# A helical minibinder at the loops of elongation factor Tu

Target, bacterial elongation factor Tu: MLRGTKREEVERGQVLAKPGSITPHTHFTGEVYVLSKEEGGRHTPFFNNYRPQFYFRTTDVTGAIELPKDKEMVMPGDNVTITVKLIAPIAMEEGLRFAIREGGRTVGAGVVSKIIE

Starting binder, 94 residues: SNHFSLAEVKRIIAENVAYLRRLVSDPHPDFAEVRTAADALRKLQEYVVRHHTEREARGTAQTLIRSLRGLLKVAKQPESRRTLRRLIRQVQAL

Here is the predicted structure of the unmutated complex.
Amino acid sequence: MLRGTKREEVERGQVLAKPGSITPHTHFTGEVYVLSKEEGGRHTPFFNNYRPQFYFRTTDVTGAIELPKDKEMVMPGDNVTITVKLIAPIAMEEGLRFAIREGGRTVGAGVVSKIIE
Amino acid sequence: SNHFSLAEVKRIIAENVAYLRRLVSDPHPDFAEVRTAADALRKLQEYVVRHHTEREARGTAQTLIRSLRGLLKVAKQPESRRTLRRLIRQVQAL
């Protein structure tokens, strides 16, 4: 493990104190579990360009979902990797958890896996 | 990747028709959910068209259209009926 005490501490001496290490983004991938209807989720599949709300911390933001190229629909109860384009930027980093919601009802849960923009 | 056999897609279509029936039969339907369920059915039929034979796609479309016409008989609200008629036209056009 890198432990160049003086060099590593200097280069990232502000890691815990660096405001803005989480920066605003609109475009990311997430790993999502889609709730089943029995869990209170959707009763129908969803498809490419589904536009739910993404709930981060205390804020809902609408985003468009792009499915992986080999997946044309997602069933309730599925785990899926999605790409998301939010309509407004949200401060985020990899590992940030979010809910997917429709009209305040949670229909999925995910984690930011890769930030694109 | 997910690929659905004809049997699987027909089952999903039937389940979504049953759900849509419950929605439109309600005296006070959630119209947004009626539209969501209708859109899902259109997209499921589009999937059949893309991934199965023309004969199979015609058969599923005919079955779906018959089911949707049956739902017009139990739909409680004009907005639900408008959504059902629009869906029928969309399926016919596929």
């Amino acid at each position: 493990m890198l432990r160049g005490t003086k060099r590593e501490e200097v280069e990232r001496g502000q890691v815990l104190a660096k405001p803005g290490s989480i920066t605003p983004h609109t475009h990311f991938t997430g790993e999502v579990y889609v709730l089943s209807k029995e869990e209170g989720g959707r009763h129908t599949p969803f498809f490419n360009n589904y536009r739910p709300q993404f709930y981060f911390r205390t804020t809902d933001v609408t985003g468009a979902i792009e499915l992986p190229k080999d997946k044309e629909m997602v069933m309730p109860g599925d785990n899926v990797t999605i790409t998301v384009k939010l309509i407004a930027p949200i401060a985020m980093e990899e590992g940030l958890r979010f809910a997917i919601r429709e009209g305040g009802r949670t229909v999925g849960a995910g984690v930011v896996s890769k930030i694109i923009e | 990747s997910n690929h659905f056999s004809l049997a699987e897609v027909k089952r999903i279509i039937a389940e979504n028709v049953a759900y849509l029936r419950r929605l439109v039969s309600d005296p006070h339907p959630d119209f947004a959910e009626v539209r969501t369920a209708a859109d899902a059915l259109r997209k499921l039929q589009e999937y059949v068209v893309r991934h199965h034979t023309e004969r199979e796609a015609r058969g599923t479309a005919q079955t779906l259209i018959r089911s949707l016409r049956g739902l017009l008989k139990v739909a409680k609200q004009p907005e639900s009926r408008r959504t059902l008629r629009r869906l029928i036209r969309q399926v016919q056009a596929l």

The site lay on two stretches of target loop. One presented Arg42, His43, Thr44, Pro45 and Phe47; the other set acidic Asp70 and Glu72 beside nonpolar Met73 and Met75. The binder met them with its N-terminal loop and first two helices.

All structures and binding outcomes here were computed rather than measured. Each mutant was made from the running best, initially the starting binder, and every replacement refers to a binder position.

## 1. p.Ser1Glu/p.Lys43Arg

Ser1 lay against target Asp70, with a backbone hydrogen bond between them, and Lys43 in helix 2 rested on target Phe47. The replacements were predicted to be strongly unfavorable for binding. Arg43 kept the ring contact, but Glu1 only grazed Asp70, perhaps because the two carboxylates repelled each other.

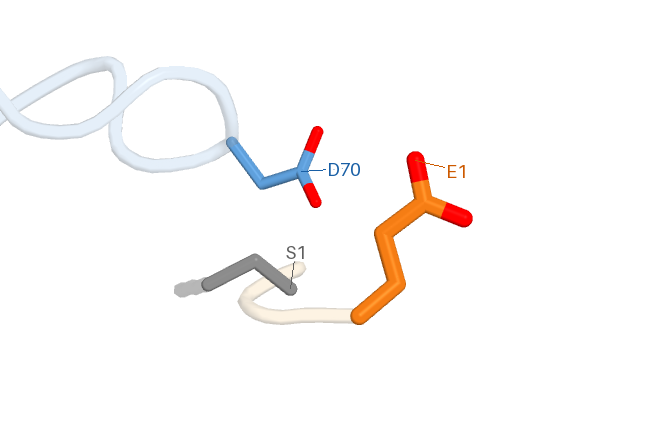
The p.Ser1Glu replacement beside target Asp70 (blue), with the old side chain gray, the new one orange and the old binder overlaid on the new pose. Dashes in these pictures mark polar contacts in a single prediction; the description keeps to bonds found in a majority of the models.

## 2. p.Asn16Gln/p.Ala37Val

Asn16 in helix 1 scarcely reached target His43, Thr44 and Pro45, while Ala37 in helix 2 brushed Thr44. The computed outcome was positive for binding, and this mutant became the running best.

Gln16 hydrogen-bonded to the His43 backbone, and both new side chains settled against Thr44. Their extra size probably closed gaps, although neither was tested alone. Binder Tyr19 and Ala40 lost their packing against Thr44, and binder Glu33 no longer lay near the like charge of target Glu102.

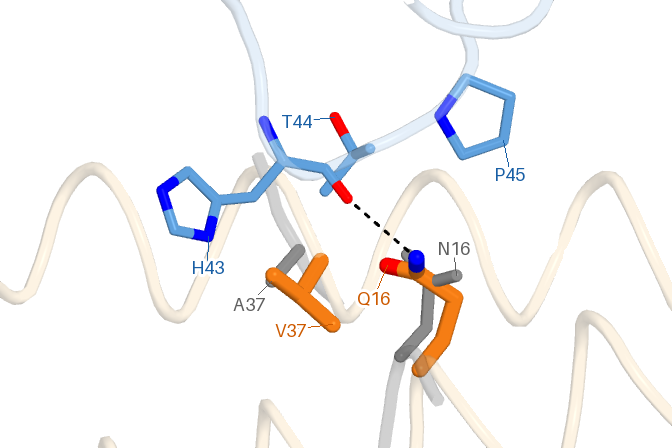
The p.Asn16Gln/p.Ala37Val replacements with target His43, Thr44 and Pro45.

## 3. p.Asn2Val/p.Tyr47Phe

Loop residue Asn2 touched target Lys71, and Tyr47 in helix 2 lay across target Glu72 and Met73. The mutant was expected to bind less avidly than the running best. Val2 met target Asp70 instead, Phe47 of the binder kept both partners, and binder Ala40 gained target Pro45. Losing an amide or a hydroxyl beside this charged loop may have been costly.

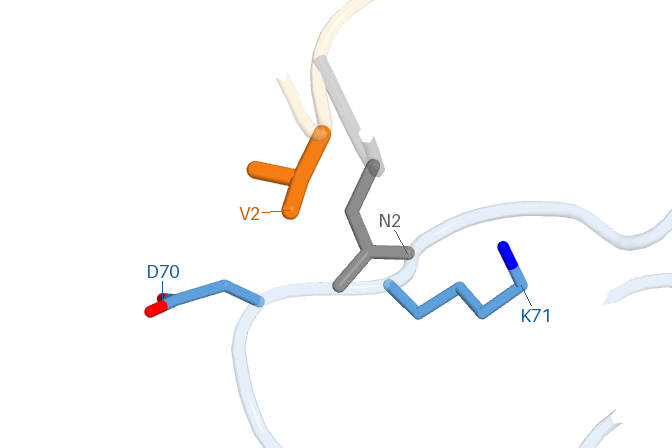
The p.Asn2Val replacement with target Asp70 and Lys71.

## 4. p.Tyr19Phe/p.Arg50Leu

Tyr19 in helix 1 leaned on target His43, and Arg50 in helix 2 formed a salt bridge with target Glu72. Set against the running best, this variant was a far weaker predicted binder. It could not be placed reliably on the target. Leucine cannot form the bridge, a plausible cause, although the missing tyrosine hydroxyl may also have mattered.

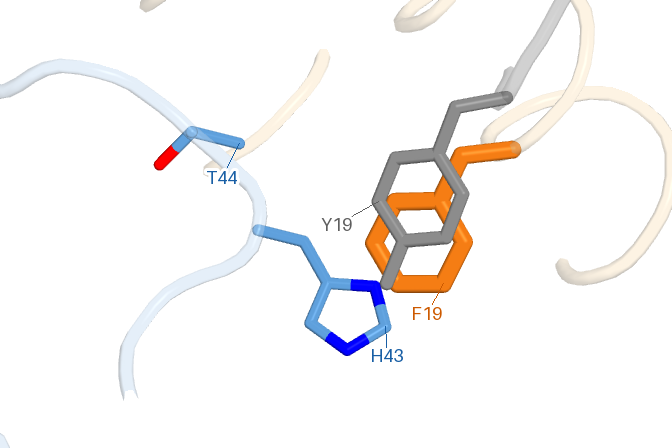
The p.Tyr19Phe replacement with target His43 and Thr44.

## 5. p.Thr36Leu/p.Lys43Ile

In helix 2, Thr36 skimmed target Arg42 and Thr44, and Lys43 lay on target Phe47. This form was modelled as gripping the target much less tightly. Leu36 stayed peripheral and Ile43 kept the ring contact, but target Phe47 now met binder Ala40 instead of binder Leu44. The branched isoleucine may have disturbed the fit around the ring.

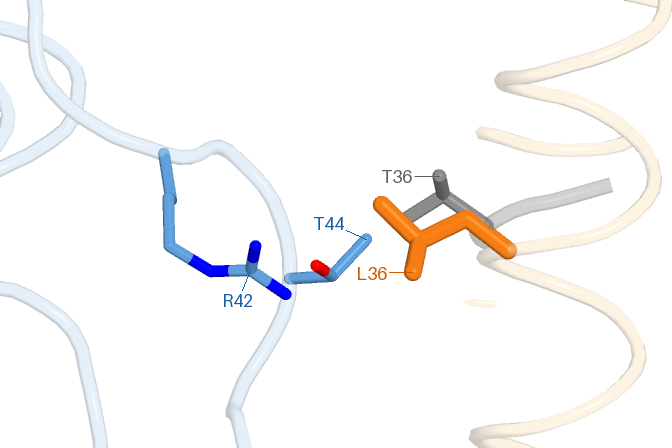
The p.Thr36Leu replacement with target Arg42 and Thr44.

## 6. p.Asn2Met/p.Arg50Gln

Asn2 adjoined target Lys71, and Arg50 paired with target Glu72. Here the replacements sharply lowered predicted binding, leaving no dependable bound arrangement. Glutamine is polar but uncharged, so position 50 may have needed the charge itself.

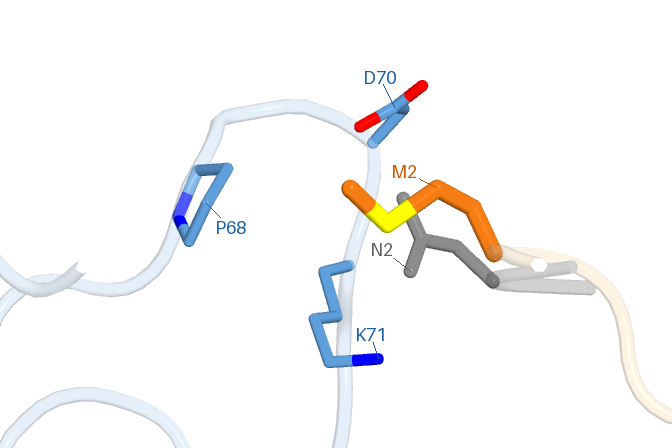
The p.Asn2Met replacement with target Pro68, Asp70 and Lys71.

## 7. p.Tyr19His/p.Tyr47Asn

Tyr19 contacted target His43, while Tyr47 covered target Glu72 and Met73. The pair was computed to be highly unfavorable for binding. His19 retained its partner, and Asn47 hydrogen-bonded to Glu72 while touching Met73. The new bond apparently could not make up for the smaller packing surfaces.

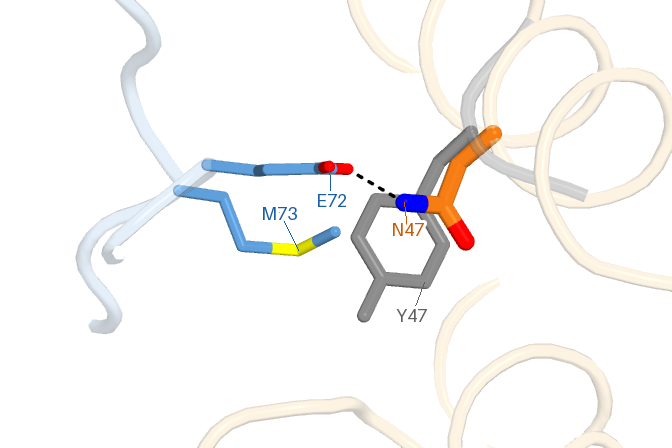
The p.Tyr47Asn replacement with target Glu72 and Met73.

## 8. p.Ala40Gly/p.Tyr47Lys

Ala40 in helix 2 lightly touched target Thr44, Pro45 and Phe47, and Tyr47 spanned target Glu72 and Met73. Computed against the running best, the outcome was strongly negative for binding. The binder's placement was uncertain. Glycine may have loosened the helix, and lysine offered no aromatic face.

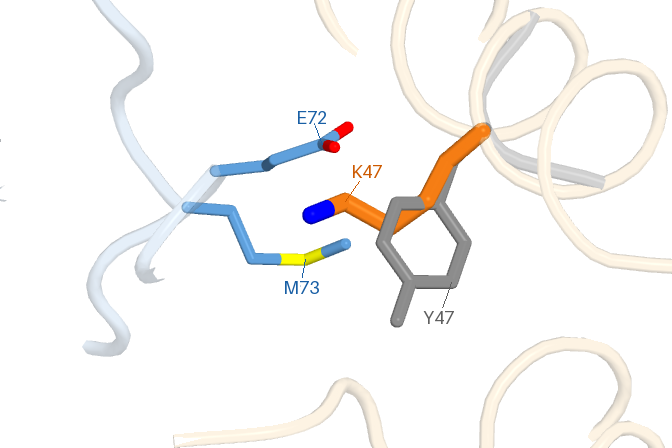
The p.Tyr47Lys replacement with target Glu72 and Met73, the mutant overlaid on the earlier design's pose.

## 9. p.Tyr19Glu/p.Tyr47Ala

Tyr19 sat against target His43, and Tyr47 against target Glu72 and Met73. The mutant was expected to bind far less avidly. Glu19 added a hydrogen bond to His43, and binder Ala40 regained target Thr44. However, Ala47 fell short of Met73, and binder His51 lost its packing against Glu72, losses that probably outweighed the gains.

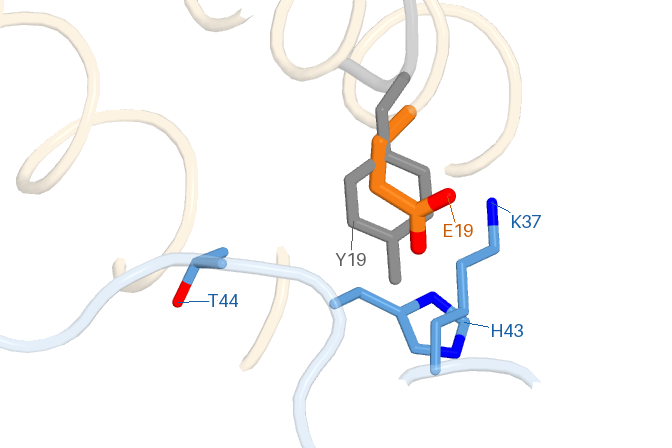
The p.Tyr19Glu replacement with target Lys37, His43 and Thr44.

## 10. p.Tyr47Trp/p.Arg50Ile

Both old residues engaged target Glu72, and Tyr47 also reached target Met73. This variant was predicted to be a much weaker binder than the running best. Trp47 kept both contacts and hydrogen-bonded to Glu72, whereas Ile50 made no lasting contact, again suggesting that the salt bridge mattered.

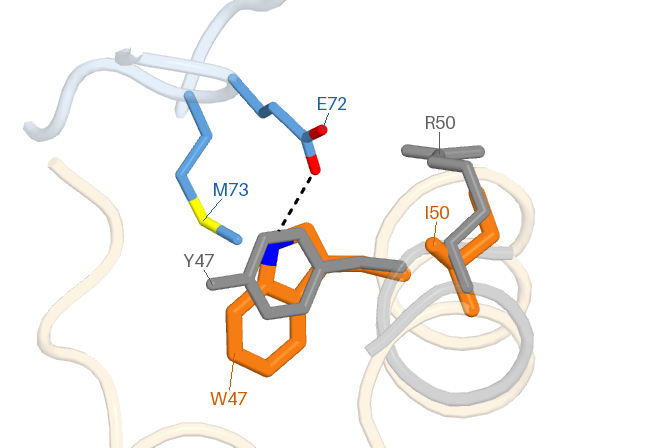
The p.Tyr47Trp/p.Arg50Ile replacements with target Glu72 and Met73.

## 11. p.Asn2Gln/p.Ala40Arg

Asn2 rested on target Lys71, and Ala40 bordered target Thr44, Pro45 and Phe47. This form was predicted to grip far less tightly. No trustworthy complex emerged, possibly because arginine was too large for the space around position 40.

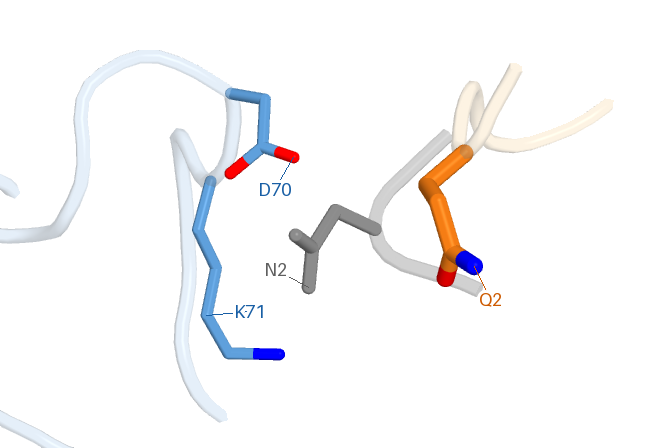
The p.Asn2Gln replacement with target Asp70 and Lys71, the mutant overlaid on the earlier design's pose.

## 12. p.Phe4Tyr/p.Lys43Gly

Loop residue Phe4 lay against target Met73 and Met75, and Lys43 against target Phe47. Here the replacements lowered modelled binding. Tyr4 kept only Met73, and Gly43 hardly reached the target's ring. Binder Ala40 and Leu44 gained packing against target Thr44 and Pro45, respectively, which seemingly did not compensate.

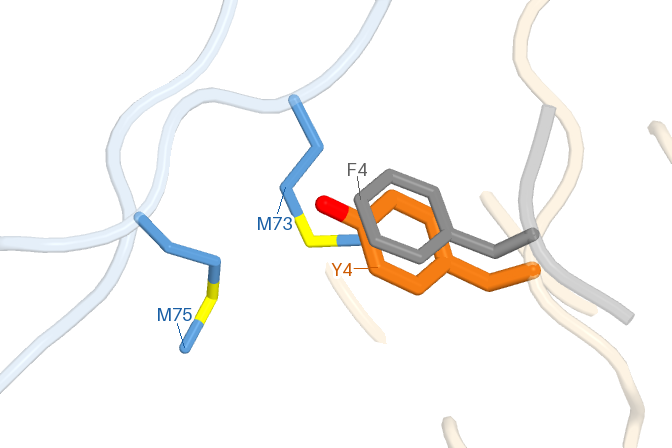
The p.Phe4Tyr replacement with target Met73 and Met75.

## 13. p.Asn2Ala/p.Gln16Trp

Asn2 met target Lys71, while Gln16 hydrogen-bonded to the backbone of target His43 and touched Thr44. The replacements were predicted to be very unfavorable for binding. The bound geometry was unreliable, but the bulky indole may have crowded a loop that a slender amide had fitted.

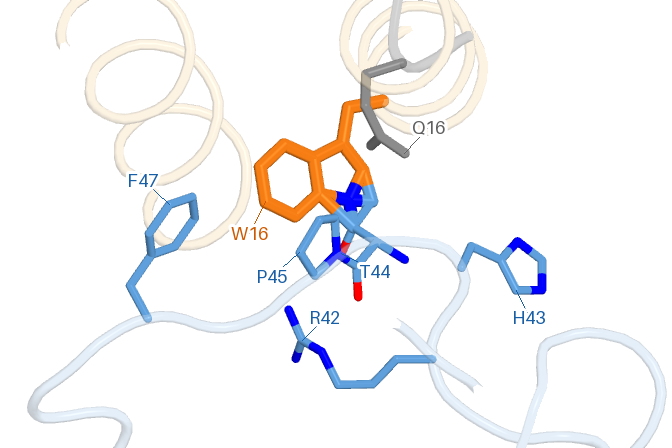
The p.Gln16Trp replacement with target Arg42, His43, Thr44, Pro45 and Phe47.

## 14. p.Phe4Asp/p.Ala40Gly

Phe4 covered target Met73 and Met75, and Ala40 grazed target Thr44, Pro45 and Phe47. The computed outcome was heavily negative for binding. Asp4 found no stable partner and Gly40 brushed only Phe47, although binder His3 now touched Met75 and hydrogen-bonded to target Asp78. A short carboxylate side chain probably suited the methionines poorly.

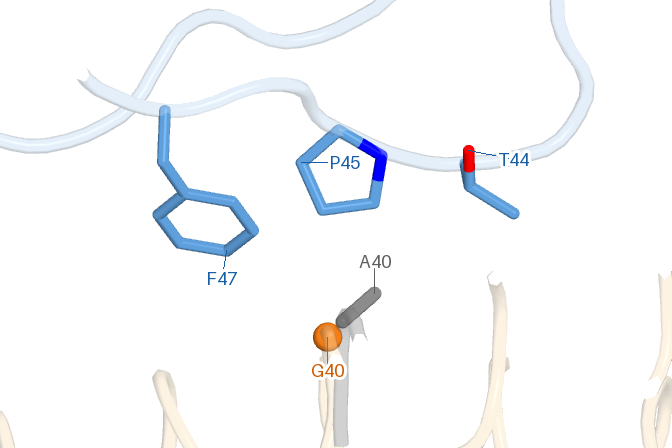
The p.Ala40Gly replacement with target Thr44, Pro45 and Phe47.

## 15. p.Glu33Asp/p.Ala40Glu

In helix 2, Glu33 just reached target His43, and Ala40 lay close to target Thr44, Pro45 and Phe47. The mutant was expected to bind much less avidly. It had no well-defined position on the target, perhaps because Glu40 brought bulk and charge to a largely nonpolar patch.

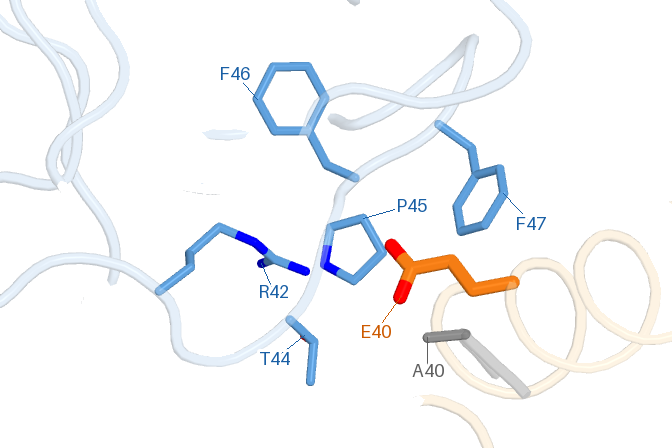
The p.Ala40Glu replacement with target Arg42, Thr44, Pro45, Phe46 and Phe47.

## 16. p.Phe4Lys/p.Arg22Gln

Phe4 contacted target Met73 and Met75, whereas Arg22 in helix 1 had no persistent target partner. This variant was a stronger predicted binder and became the running best.

Lys4 kept both methionine contacts, presumably through its long hydrocarbon stem, and Gln22 stayed out of the interface. The contacts therefore did not explain the gain, and neither replacement could be credited alone.

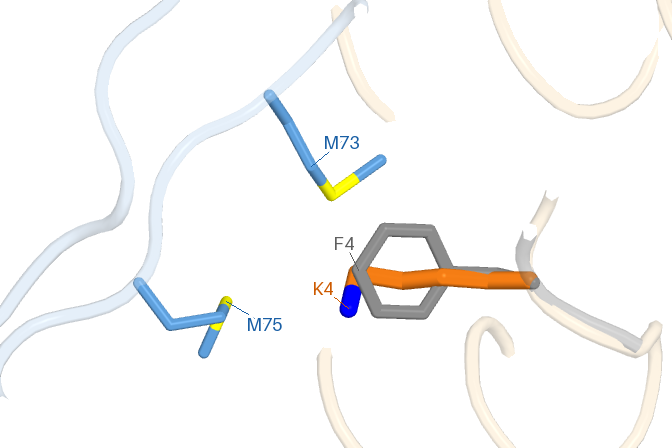
The p.Phe4Lys replacement with target Met73 and Met75.

## 17. p.Ile12Leu/p.His51Lys

Ile12 in helix 1 touched target Met75, and His51 in helix 2 lay against target Glu72 and hydrogen-bonded to it. This form was modelled as gripping less tightly. Leu12 kept Met75, and Lys51 exchanged the hydrogen bond for a salt bridge. Binder Asn2 gained target Asp70, and binder Tyr19 hydrogen-bonded to target His43. These contacts gave no clear reason for the decline.

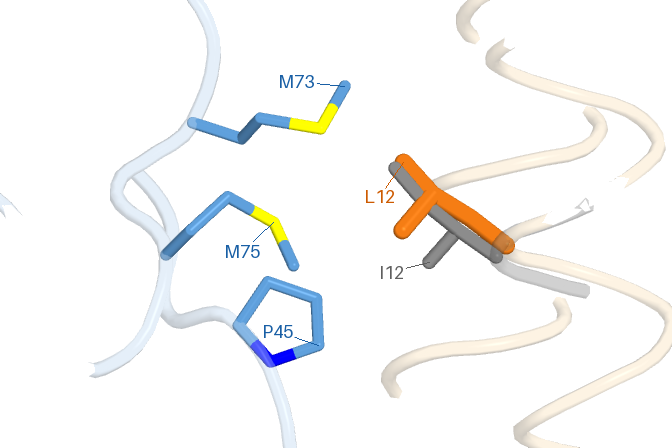
The p.Ile12Leu replacement with target Pro45, Met73 and Met75.

## The overall best and the target's preferences

The best design carried p.Phe4Lys/p.Asn16Gln/p.Arg22Gln/p.Ala37Val, from mutants 2 and 16. Its predicted binding was far better than that of the starting binder, and its interface was modelled with confidence.

Its sequence: SNHKSLAEVKRIIAEQVAYLRQLVSDPHPDFAEVRTVADALRKLQEYVVRHHTEREARGTAQTLIRSLRGLLKVAKQPESRRTLRRLIRQVQAL

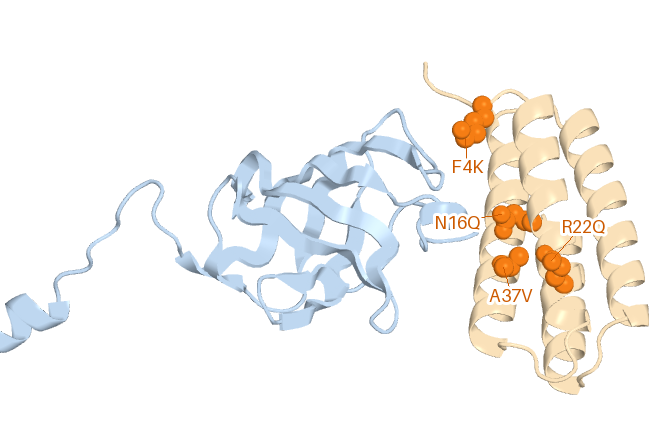
The whole final complex, with the target pale blue, the binder pale orange and side chains that differ from the start as orange spheres.

Because replacements came in pairs, preferences at single positions remained inferences. Along the target loop from His43 to Phe47, the predictions favored a binder with Gln16 reaching the backbone, aromatic Tyr19, compact nonpolar Val37 and small Ala40. Binder Lys43 and Leu44, the latter never varied, supplied aliphatic surface against target Phe47.

At the other loop, they favored binder Tyr47, positively charged Arg50 and hydrogen-bonding His51 around target Glu72. Target Met75 was served by binder Ile12, and both methionines by lysine or phenylalanine at binder position 4.

The predictions argued against removing the charge at binder position 50, putting glycine or a large charged residue at 40, or using tryptophan at 16 or aspartate at 4. Every mutant that replaced binder Asn2, Lys43 or Tyr47 also fared worse, and new hydrogen bonds did not rescue mutants that gave up methionine packing or the Arg50 salt bridge.